Reshaping a minibinder for a Vibrio TusA family protein

The binder covers a patch made of a helix and the loop leading into it, where exposed proline, methionine and leucine side chains are bordered by charged ones, mostly positive. This surface belongs to the target, a Vibrio sulfurtransferase of the TusA family. Every structure and binding outcome described here is computed rather than measured.

Target sequence: MAIQTLDLCQERCPMSLLLVKRSFKPLGLDEQLHVQLTDESSIRDILNYLMMQNADVDCSKAGNVTTLTVSKQENL

Starting binder, 84 residues: SSDDDDLIDEAIELLKKISQYVLNAKDNGKEITKKEVKKLAGKAIKEILDLIKKYGNVSPEAVKEVLDLLKDFIKWLYDFVKDS

Modelled complex:
Amino acid sequence: MAIQTLDLCQERCPMSLLLVKRSFKPLGLDEQLHVQLTDESSIRDILNYLMMQNADVDCSKAGNVTTLTVSKQENL
Amino acid sequence: SSDDDDLIDEAIELLKKISQYVLNAKDNGKEITKKEVKKLAGKAIKEILDLIKKYGNVSPEAVKEVLDLLKDFIKWLYDFVKDS
């Protein structure tokens, strides 16, 4: 299991979304993408994108930082 | 390679500057017309192509990644104004 980490705490939409797309498209089924974000509109746009990709996403928040734990679903 | 990463980093900064212009205009209540979006899209395309030419020793994979970023950015420009 490999974990790819993407720190986007200094980024805003649309660049945060573009960087997530860049990391998510090549993500393998046995990999996870961990995304760290602070910008609320970036979080919303990224979650919408990942939902449209049928990704499995867990959200956790520690202070002002939101961490999305993202994996691809095998089917459905 | 280091040149591949530099190309991608500069492309991201270039697109970020254009996005900041658009977002700042919207935050200040300015309307961004379809004509202006086309002009900004053309600017982004030209500057990205010039950037690729600047780096003469980058992998085809890096060039493809930059062009994919550009494609997604252009889509955002048109969707942004359409939804606004």

The binder faces the target with its first and third helices. Each mutant is made from the best design so far, called the template, and compared with it. Edited residues are always the binder's.

Q: Take threonine in place of Ile12, valine in place of Leu15, arginine in place of Glu65 and alanine in place of Leu69. The original hydrophobic residues cover target Met15, Leu18 and Leu19, and Glu65 pairs with target Arg22. True or false: these edits boost affinity?

A: False; predicted affinity goes down, and no reliable pose emerges. Smaller side chains and a positive charge facing target Arg22 may both contribute.

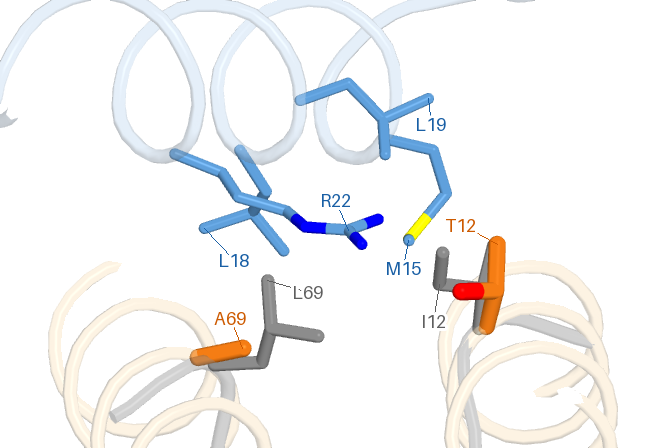
Threonine in place of Ile12 and alanine in place of Leu69, overlaid on the template's pose, with old side chains gray, new ones orange and target Met15, Leu18, Leu19 and Arg22 blue. The close-ups each come from a single predicted structure, whose polar contacts are dashed; a bond that most other predictions lack is treated as absent in the text.

Q: What would you expect from valine in place of Leu23, a first-helix residue that grazes target Arg12, Cys13 and Pro14?

A: Expect roughly unchanged binding, so the template stays. Valine brushes only target Arg12, and there is probably little packing to lose.

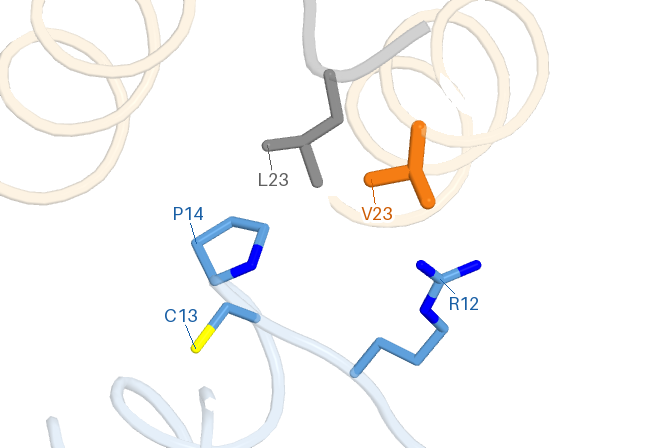
Valine in place of Leu23, beside target Arg12, Cys13 and Pro14.

Q: Consider asparagine in place of Leu23, lysine in place of both Glu65 and Asp72, and methionine in place of Leu69. Leu23 skims the target's loop, Leu69 and Asp72 touch its Leu18, and the acids pair with its Arg22 and Lys25. Gain, loss or wash?

A: A predicted loss, with no dependable placement of the binder. The new lysines are plausibly repelled by the target's positive helix.

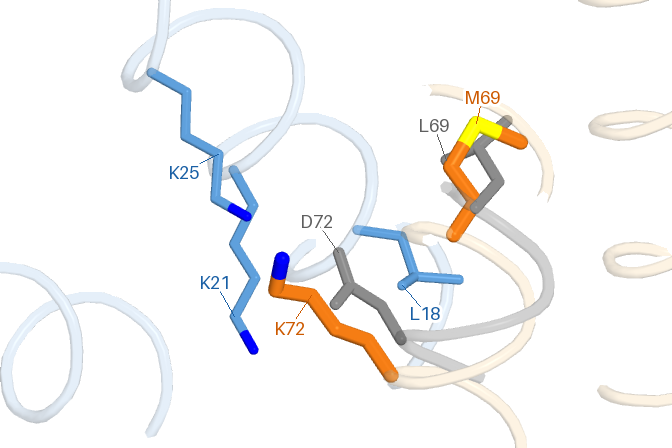
Lysine in place of Asp72 and methionine in place of Leu69, with target Leu18, Lys21 and Lys25.

Q: Ile8, early in the first helix, rests against target Arg22. Does glutamate in place of Ile8 make a better binder?

A: No, the two are predicted to be on par, and the edit is dropped. Glutamate forms a salt bridge with target Lys25, and binder Asp9 gains one with target Arg22. Such exposed pairs compete with water and may only offset the lost packing.

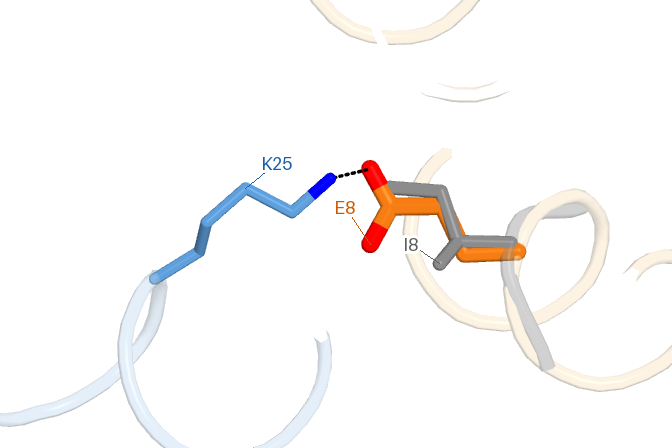
Glutamate in place of Ile8 near target Lys25, with the template overlaid on the mutant's pose.

Q: How does binding shift with histidine in place of Ile8, tyrosine in place of Lys16, proline in place of Ser19 and lysine in place of Phe73? The originals touch target Pro14, Met15, Leu18 and Arg22, and Lys16 pairs with target Glu11.

A: Predicted binding shifts downward, and the pose is uncertain. Proline can disrupt a helix and lysine suits a hydrophobic contact poorly, though neither is tested alone.

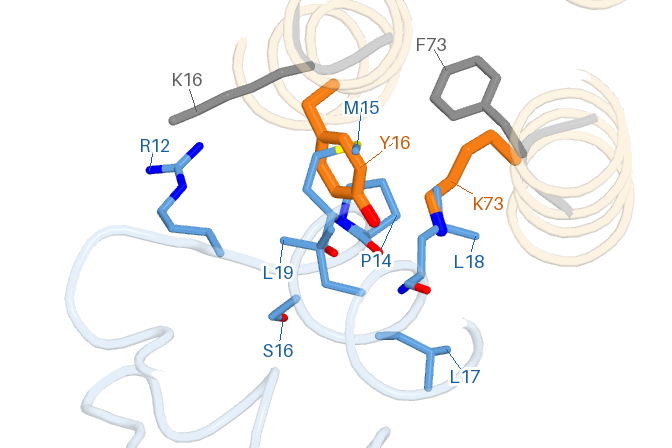
Tyrosine in place of Lys16 and lysine in place of Phe73, overlaid on the template's pose near target Pro14, Met15 and Leu18.

Q: Binder Lys16 bridges to target Glu11 and lies against target Met15. True or false: arginine in place of Lys16 boosts affinity?

A: True, predicted affinity goes up, and this mutant becomes the template. Arginine keeps the same partners, so the contacts alone do not explain the gain. Its broad, flat charged group may engage the glutamate better.

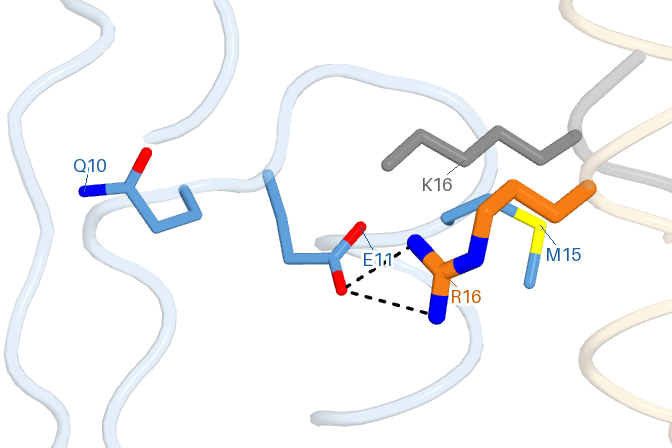
Arginine in place of Lys16, with target Gln10, Glu11 and Met15.

Q: What would you expect from leucine in place of Ile12, which in this template meets target Leu19 and Arg22?

A: Expect stronger binding, probably, and the edit is kept. Leucine touches target Met15 and Arg22. It branches farther from the backbone than isoleucine, which may suit both the binder's helix and this hydrophobic surface.

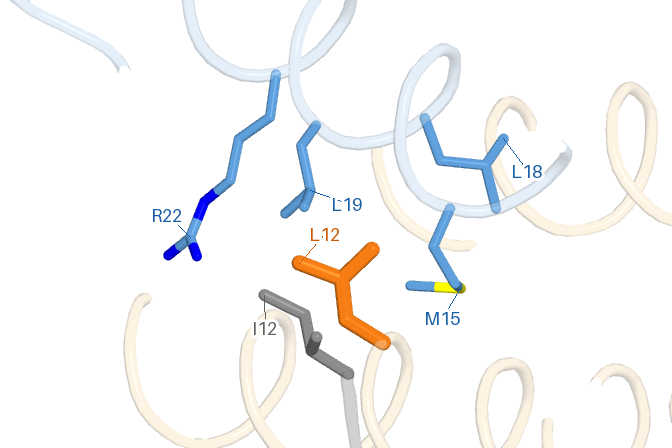
Leucine in place of Ile12, among target Met15, Leu18, Leu19 and Arg22.

Q: Asp79, late in the third helix, has no lasting contact with the target. Quick check on arginine in place of Asp79: gain, loss or wash?

A: A predicted gain, carried forward. Arginine forms a salt bridge with target Asp45, so its length and reversed charge appear to extend the interface.

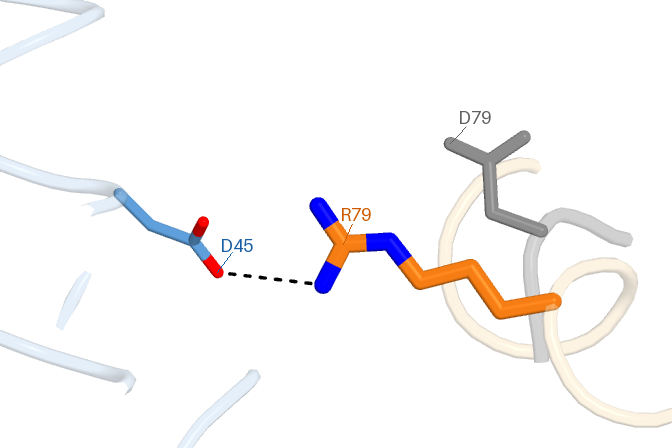
Arginine in place of Asp79, with target Asp45.

Q: Is the binder better with asparagine in place of Leu23, leucine in place of Glu65 and asparagine in place of Asp83? Leu23 now leans on target Arg12, Glu65 only grazes target Arg22, and Asp83 sits in the tail without a steady partner.

A: Yes, it is the better binder in the prediction and becomes the template. Asn23 still meets target Arg12 and adds a hydrogen bond to the backbone of target Cys13. Leu65 lies against target Lys25, while Asn83 stays free. Either new contact could account for the gain.

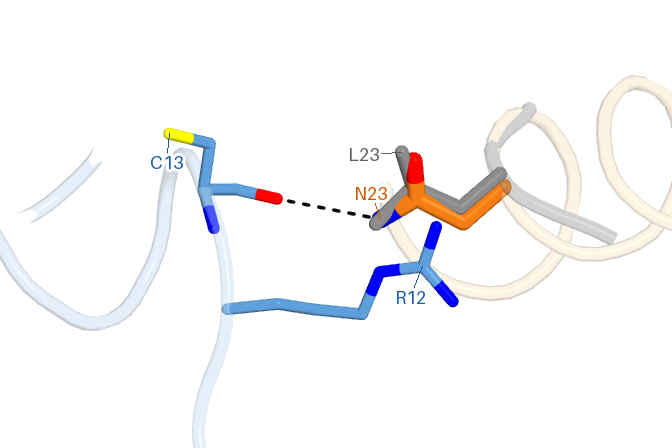
Asparagine in place of Leu23, with target Arg12 and Cys13.

Q: How does binding shift with glutamate in place of both Arg16 and Asp72, arginine in place of Asn23 and phenylalanine in place of Trp76? Asp72 pairs with target Lys21, and the others cover the target from Glu11 to Met15.

A: It shifts sharply downward in the prediction, and the binder sits differently. Glu16 keeps target Met15 but has no salt bridge, Arg23 and Phe76 lack steady contacts, and Glu72 moves to target Cys13, Ser41 and Arg44. Reversing the charge opposite target Glu11 is one likely cause.

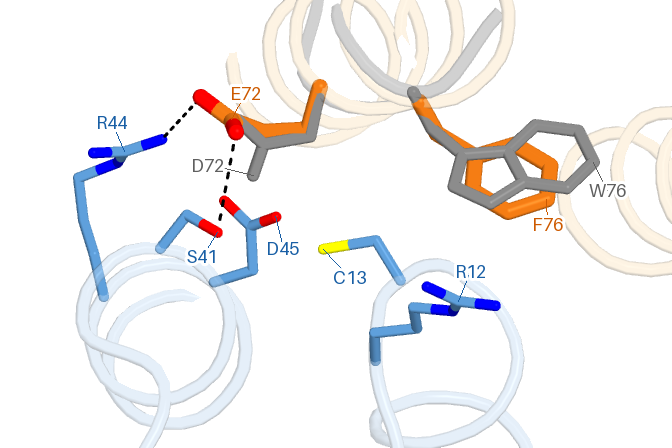
Glutamate in place of Asp72 and phenylalanine in place of Trp76, with target Cys13, Ser41 and Arg44 and the template overlaid on the mutant's pose.

Q: The third helix receives valine in place of Leu65, phenylalanine in place of Leu69 and tyrosine in place of Phe73. Together the originals contact target Lys25, Leu18, Lys21 and Pro14. True or false: affinity rises?

A: False; computed affinity falls. Val65 hardly reaches target Lys25, Phe69 meets target Leu18 and Arg22, and Tyr73 stays on target Pro14. Binder Leu15 loses target Leu18, suggesting that the added bulk disturbs the central packing.

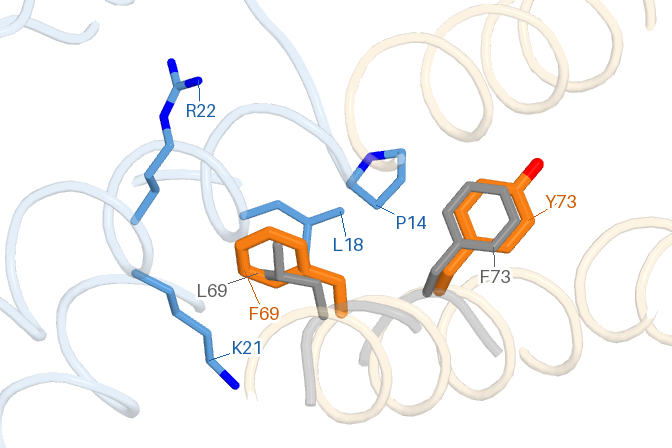
Phenylalanine in place of Leu69 and tyrosine in place of Phe73, with target Pro14, Leu18, Lys21 and Arg22.

Q: What would you expect from proline in place of Ser2, lysine in place of Ala25, glycine in place of Lys39 and threonine in place of Asp72? Only Asp72 steadily engages the target, through a salt bridge to its Lys21.

A: Expect stronger binding, and all four edits join the template. Thr72 nestles against target Leu17, Leu18 and Lys21 and hydrogen-bonds to that lysine. Binder Leu12 gains target Leu19, while binder Leu65 leaves target Lys25. Threonine's methyl and hydroxyl plausibly suit this mixed surface, but its share is not isolated.

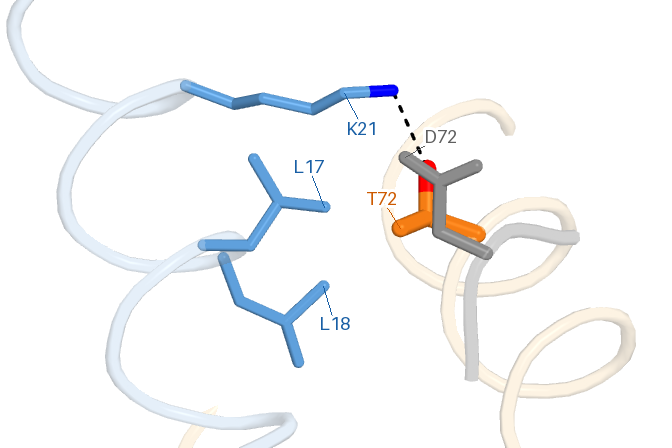
Threonine in place of Asp72, with target Leu17, Leu18 and Lys21.

Q: Quick check on leucine in place of Ile32, a loop residue off the interface: gain, loss or wash?

A: A predicted wash, and not kept. Leucine makes no steady target contact either, which probably explains it.

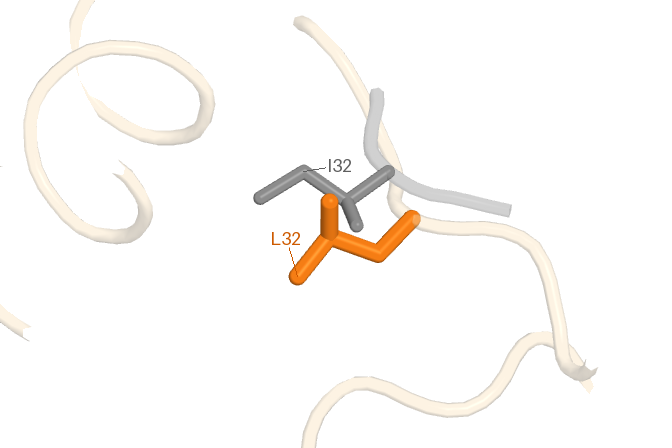
Leucine in place of Ile32, with no target residue near enough to show.

Q: Is the binder better with methionine in place of Leu12, phenylalanine in place of Arg16 and serine in place of Asp68? Leu12 spans target Met15, Leu18, Leu19 and Arg22, Arg16 pairs with target Glu11, and Asp68 with target Lys21 and Lys25.

A: No, it is predicted to be far poorer, and the pose changes. Met12 moves to target Leu17, Leu18 and Lys21, Phe16 touches target Met15, and Ser68 hydrogen-bonds to target Arg44 and Asp45. The lost salt bridges may be needed to orient the helices.

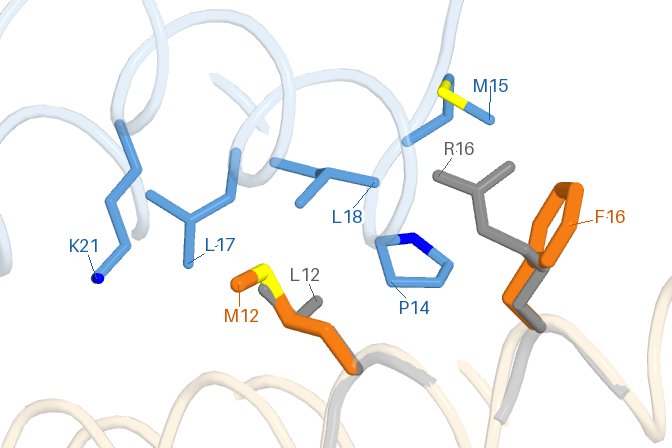
Methionine in place of Leu12 and phenylalanine in place of Arg16, with target Met15, Leu17, Leu18 and Lys21 and the template overlaid on the mutant's pose.

Q: How does binding shift, if at all, with glycine in place of Leu49, a second-helix residue with no regular target partner?

A: Predicted binding doesn't shift, and the template stays. Glycine is also off the interface, though it could still carry a cost for folding.

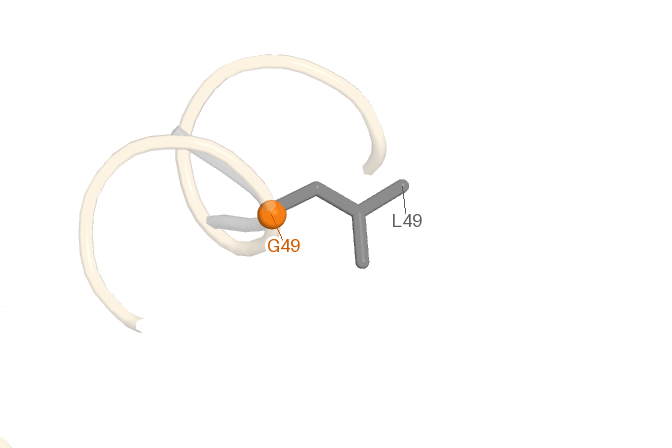
Glycine in place of Leu49, with no target residue close enough to appear.

Q: Take phenylalanine in place of Leu15, alanine in place of Ser19 and lysine in place of Glu47. Leu15 touches target Leu18, Ser19 touches target Pro14, and Glu47 is off the interface. True or false: affinity rises?

A: False; predicted affinity stays level, and the edits are left behind. Phe15 and Ala19 keep the same partners and Lys47 finds none. Binder Leu12 loses target Leu18, so the ring may merely redistribute the packing.

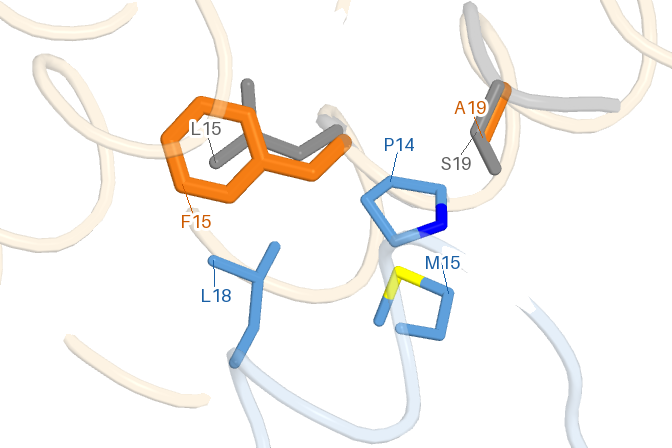
Phenylalanine in place of Leu15 and alanine in place of Ser19, with target Pro14, Met15 and Leu18.

Q: What would you expect from tyrosine in place of Leu12, methionine in place of Asp27 and valine in place of Arg79? Leu12 lies on the target's helix, while Asp27 and Arg79 pair with its Arg12 and Asp45.

A: Expect weaker binding, likely. Tyr12 keeps leucine's partners and hydrogen-bonds to the backbone of target Leu18, but both salt bridges vanish and binder Leu69 loses target Lys21. Those losses probably outweigh the new bond.

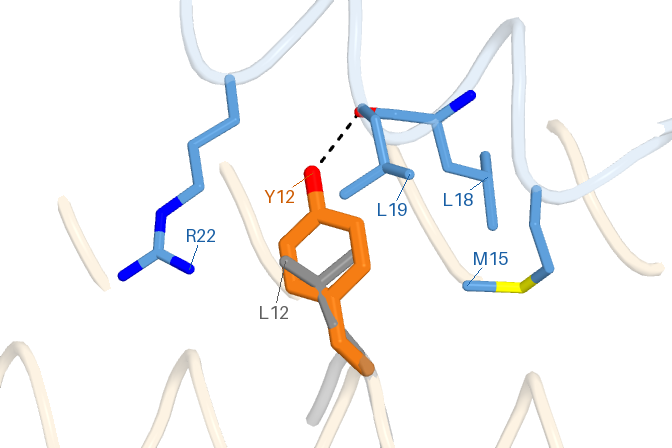
Tyrosine in place of Leu12, among target Met15, Leu18, Leu19 and Arg22.

Q: Consider phenylalanine in place of Leu12, glutamate in place of Asn23 and tyrosine in place of Phe73. Leu12 covers the target's helix, Asn23 holds its Arg12 and Cys13, and Phe73 meets its Pro14. Gain, loss or wash?

A: A large predicted loss. Both rings keep the earlier partners, and Glu23 trades the backbone hydrogen bond for a salt bridge to target Arg12. Binder Ser19 and Leu69 lose target Pro14 and Lys21 respectively, so the larger side chains may spoil the close fit.

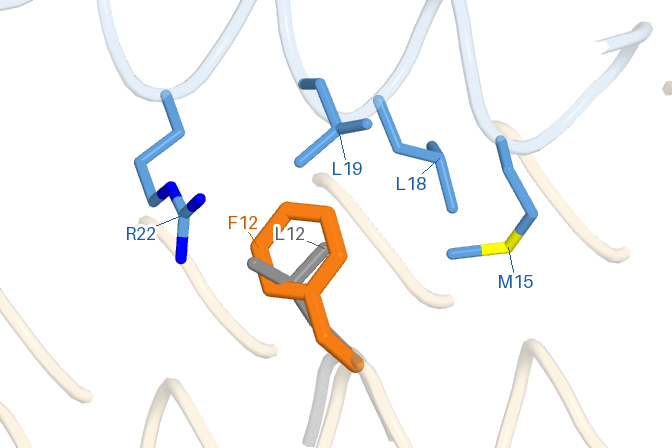
Phenylalanine in place of Leu12, among target Met15, Leu18, Leu19 and Arg22.

Q: How does binding shift with leucine in place of Asn23, glutamate in place of Asp27, glutamine in place of Thr72 and aspartate in place of Trp76? Thr72 sits on target Leu17, Leu18 and Lys21, and the others hold target Arg12, Cys13 and Pro14.

A: Predicted binding shifts far downward, in a different pose. Leu23 and Glu27 lose steady contact, Gln72 meets target Ser41, and Asp76 pairs with target Arg12. Losing both the tryptophan ring and the asparagine's hydrogen bond probably loosens the hold on the target's loop.

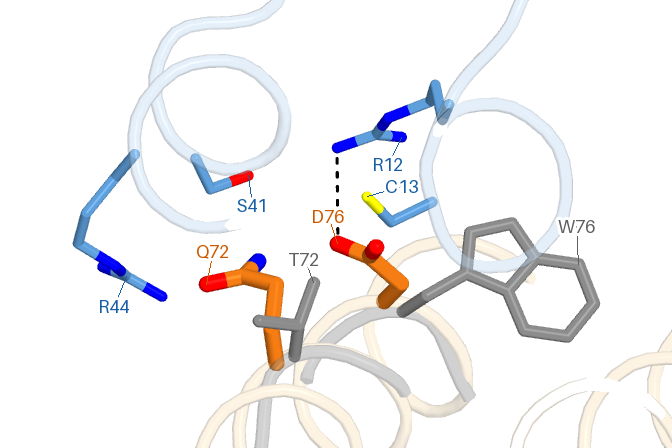
Glutamine in place of Thr72 and aspartate in place of Trp76, with target Arg12 and Ser41 and the template overlaid on the mutant's pose.

The best design overall is the template that carries Pro2, Leu12, Arg16, Asn23, Lys25, Gly39, Leu65, Thr72, Arg79 and Asn83. It is predicted to bind far better than the starting binder, and its interface is modelled with confidence.

Final sequence: SPDDDDLIDEALELLRKISQYVNNKKDNGKEITKKEVKGLAGKAIKEILDLIKKYGNVSPEAVKLVLDLLKTFIKWLYRFVKNS

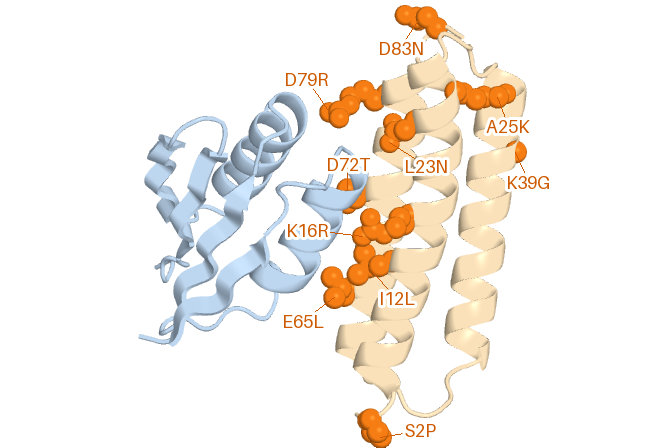
The whole final complex, with the target pale blue, the binder pale orange and side chains that differ from the start as orange spheres.

The predictions favor a closely fitted hydrophobic centre. Binder leucines at 12, 15 and 69 cover the area around target Leu18, while binder Phe73 and Trp76 and a small residue at 19 surround target Pro14. Beside them, compact polar side chains appear to fit: asparagine at 23 for the backbone of target Cys13, and threonine at 72 for target Leu17, Leu18 and Lys21, although both arrive with other edits.

Around the rim, the predictions favor complementary charges. Binder arginines at 16 and 79, each supported by a single edit, face target Glu11 and Asp45. Binder aspartates at 9, 27 and 68 meet, respectively, target Arg22, Arg12 and the pair Lys21 and Lys25.

The warnings come from combined edits and are less certain. They point away from positive charges at binder positions 65 and 72, proline within the first helix, aromatic rings at 12 and 69, tyrosine or lysine at 73, replacing Trp76, and giving up the salt bridges at 16, 27, 68 and 79.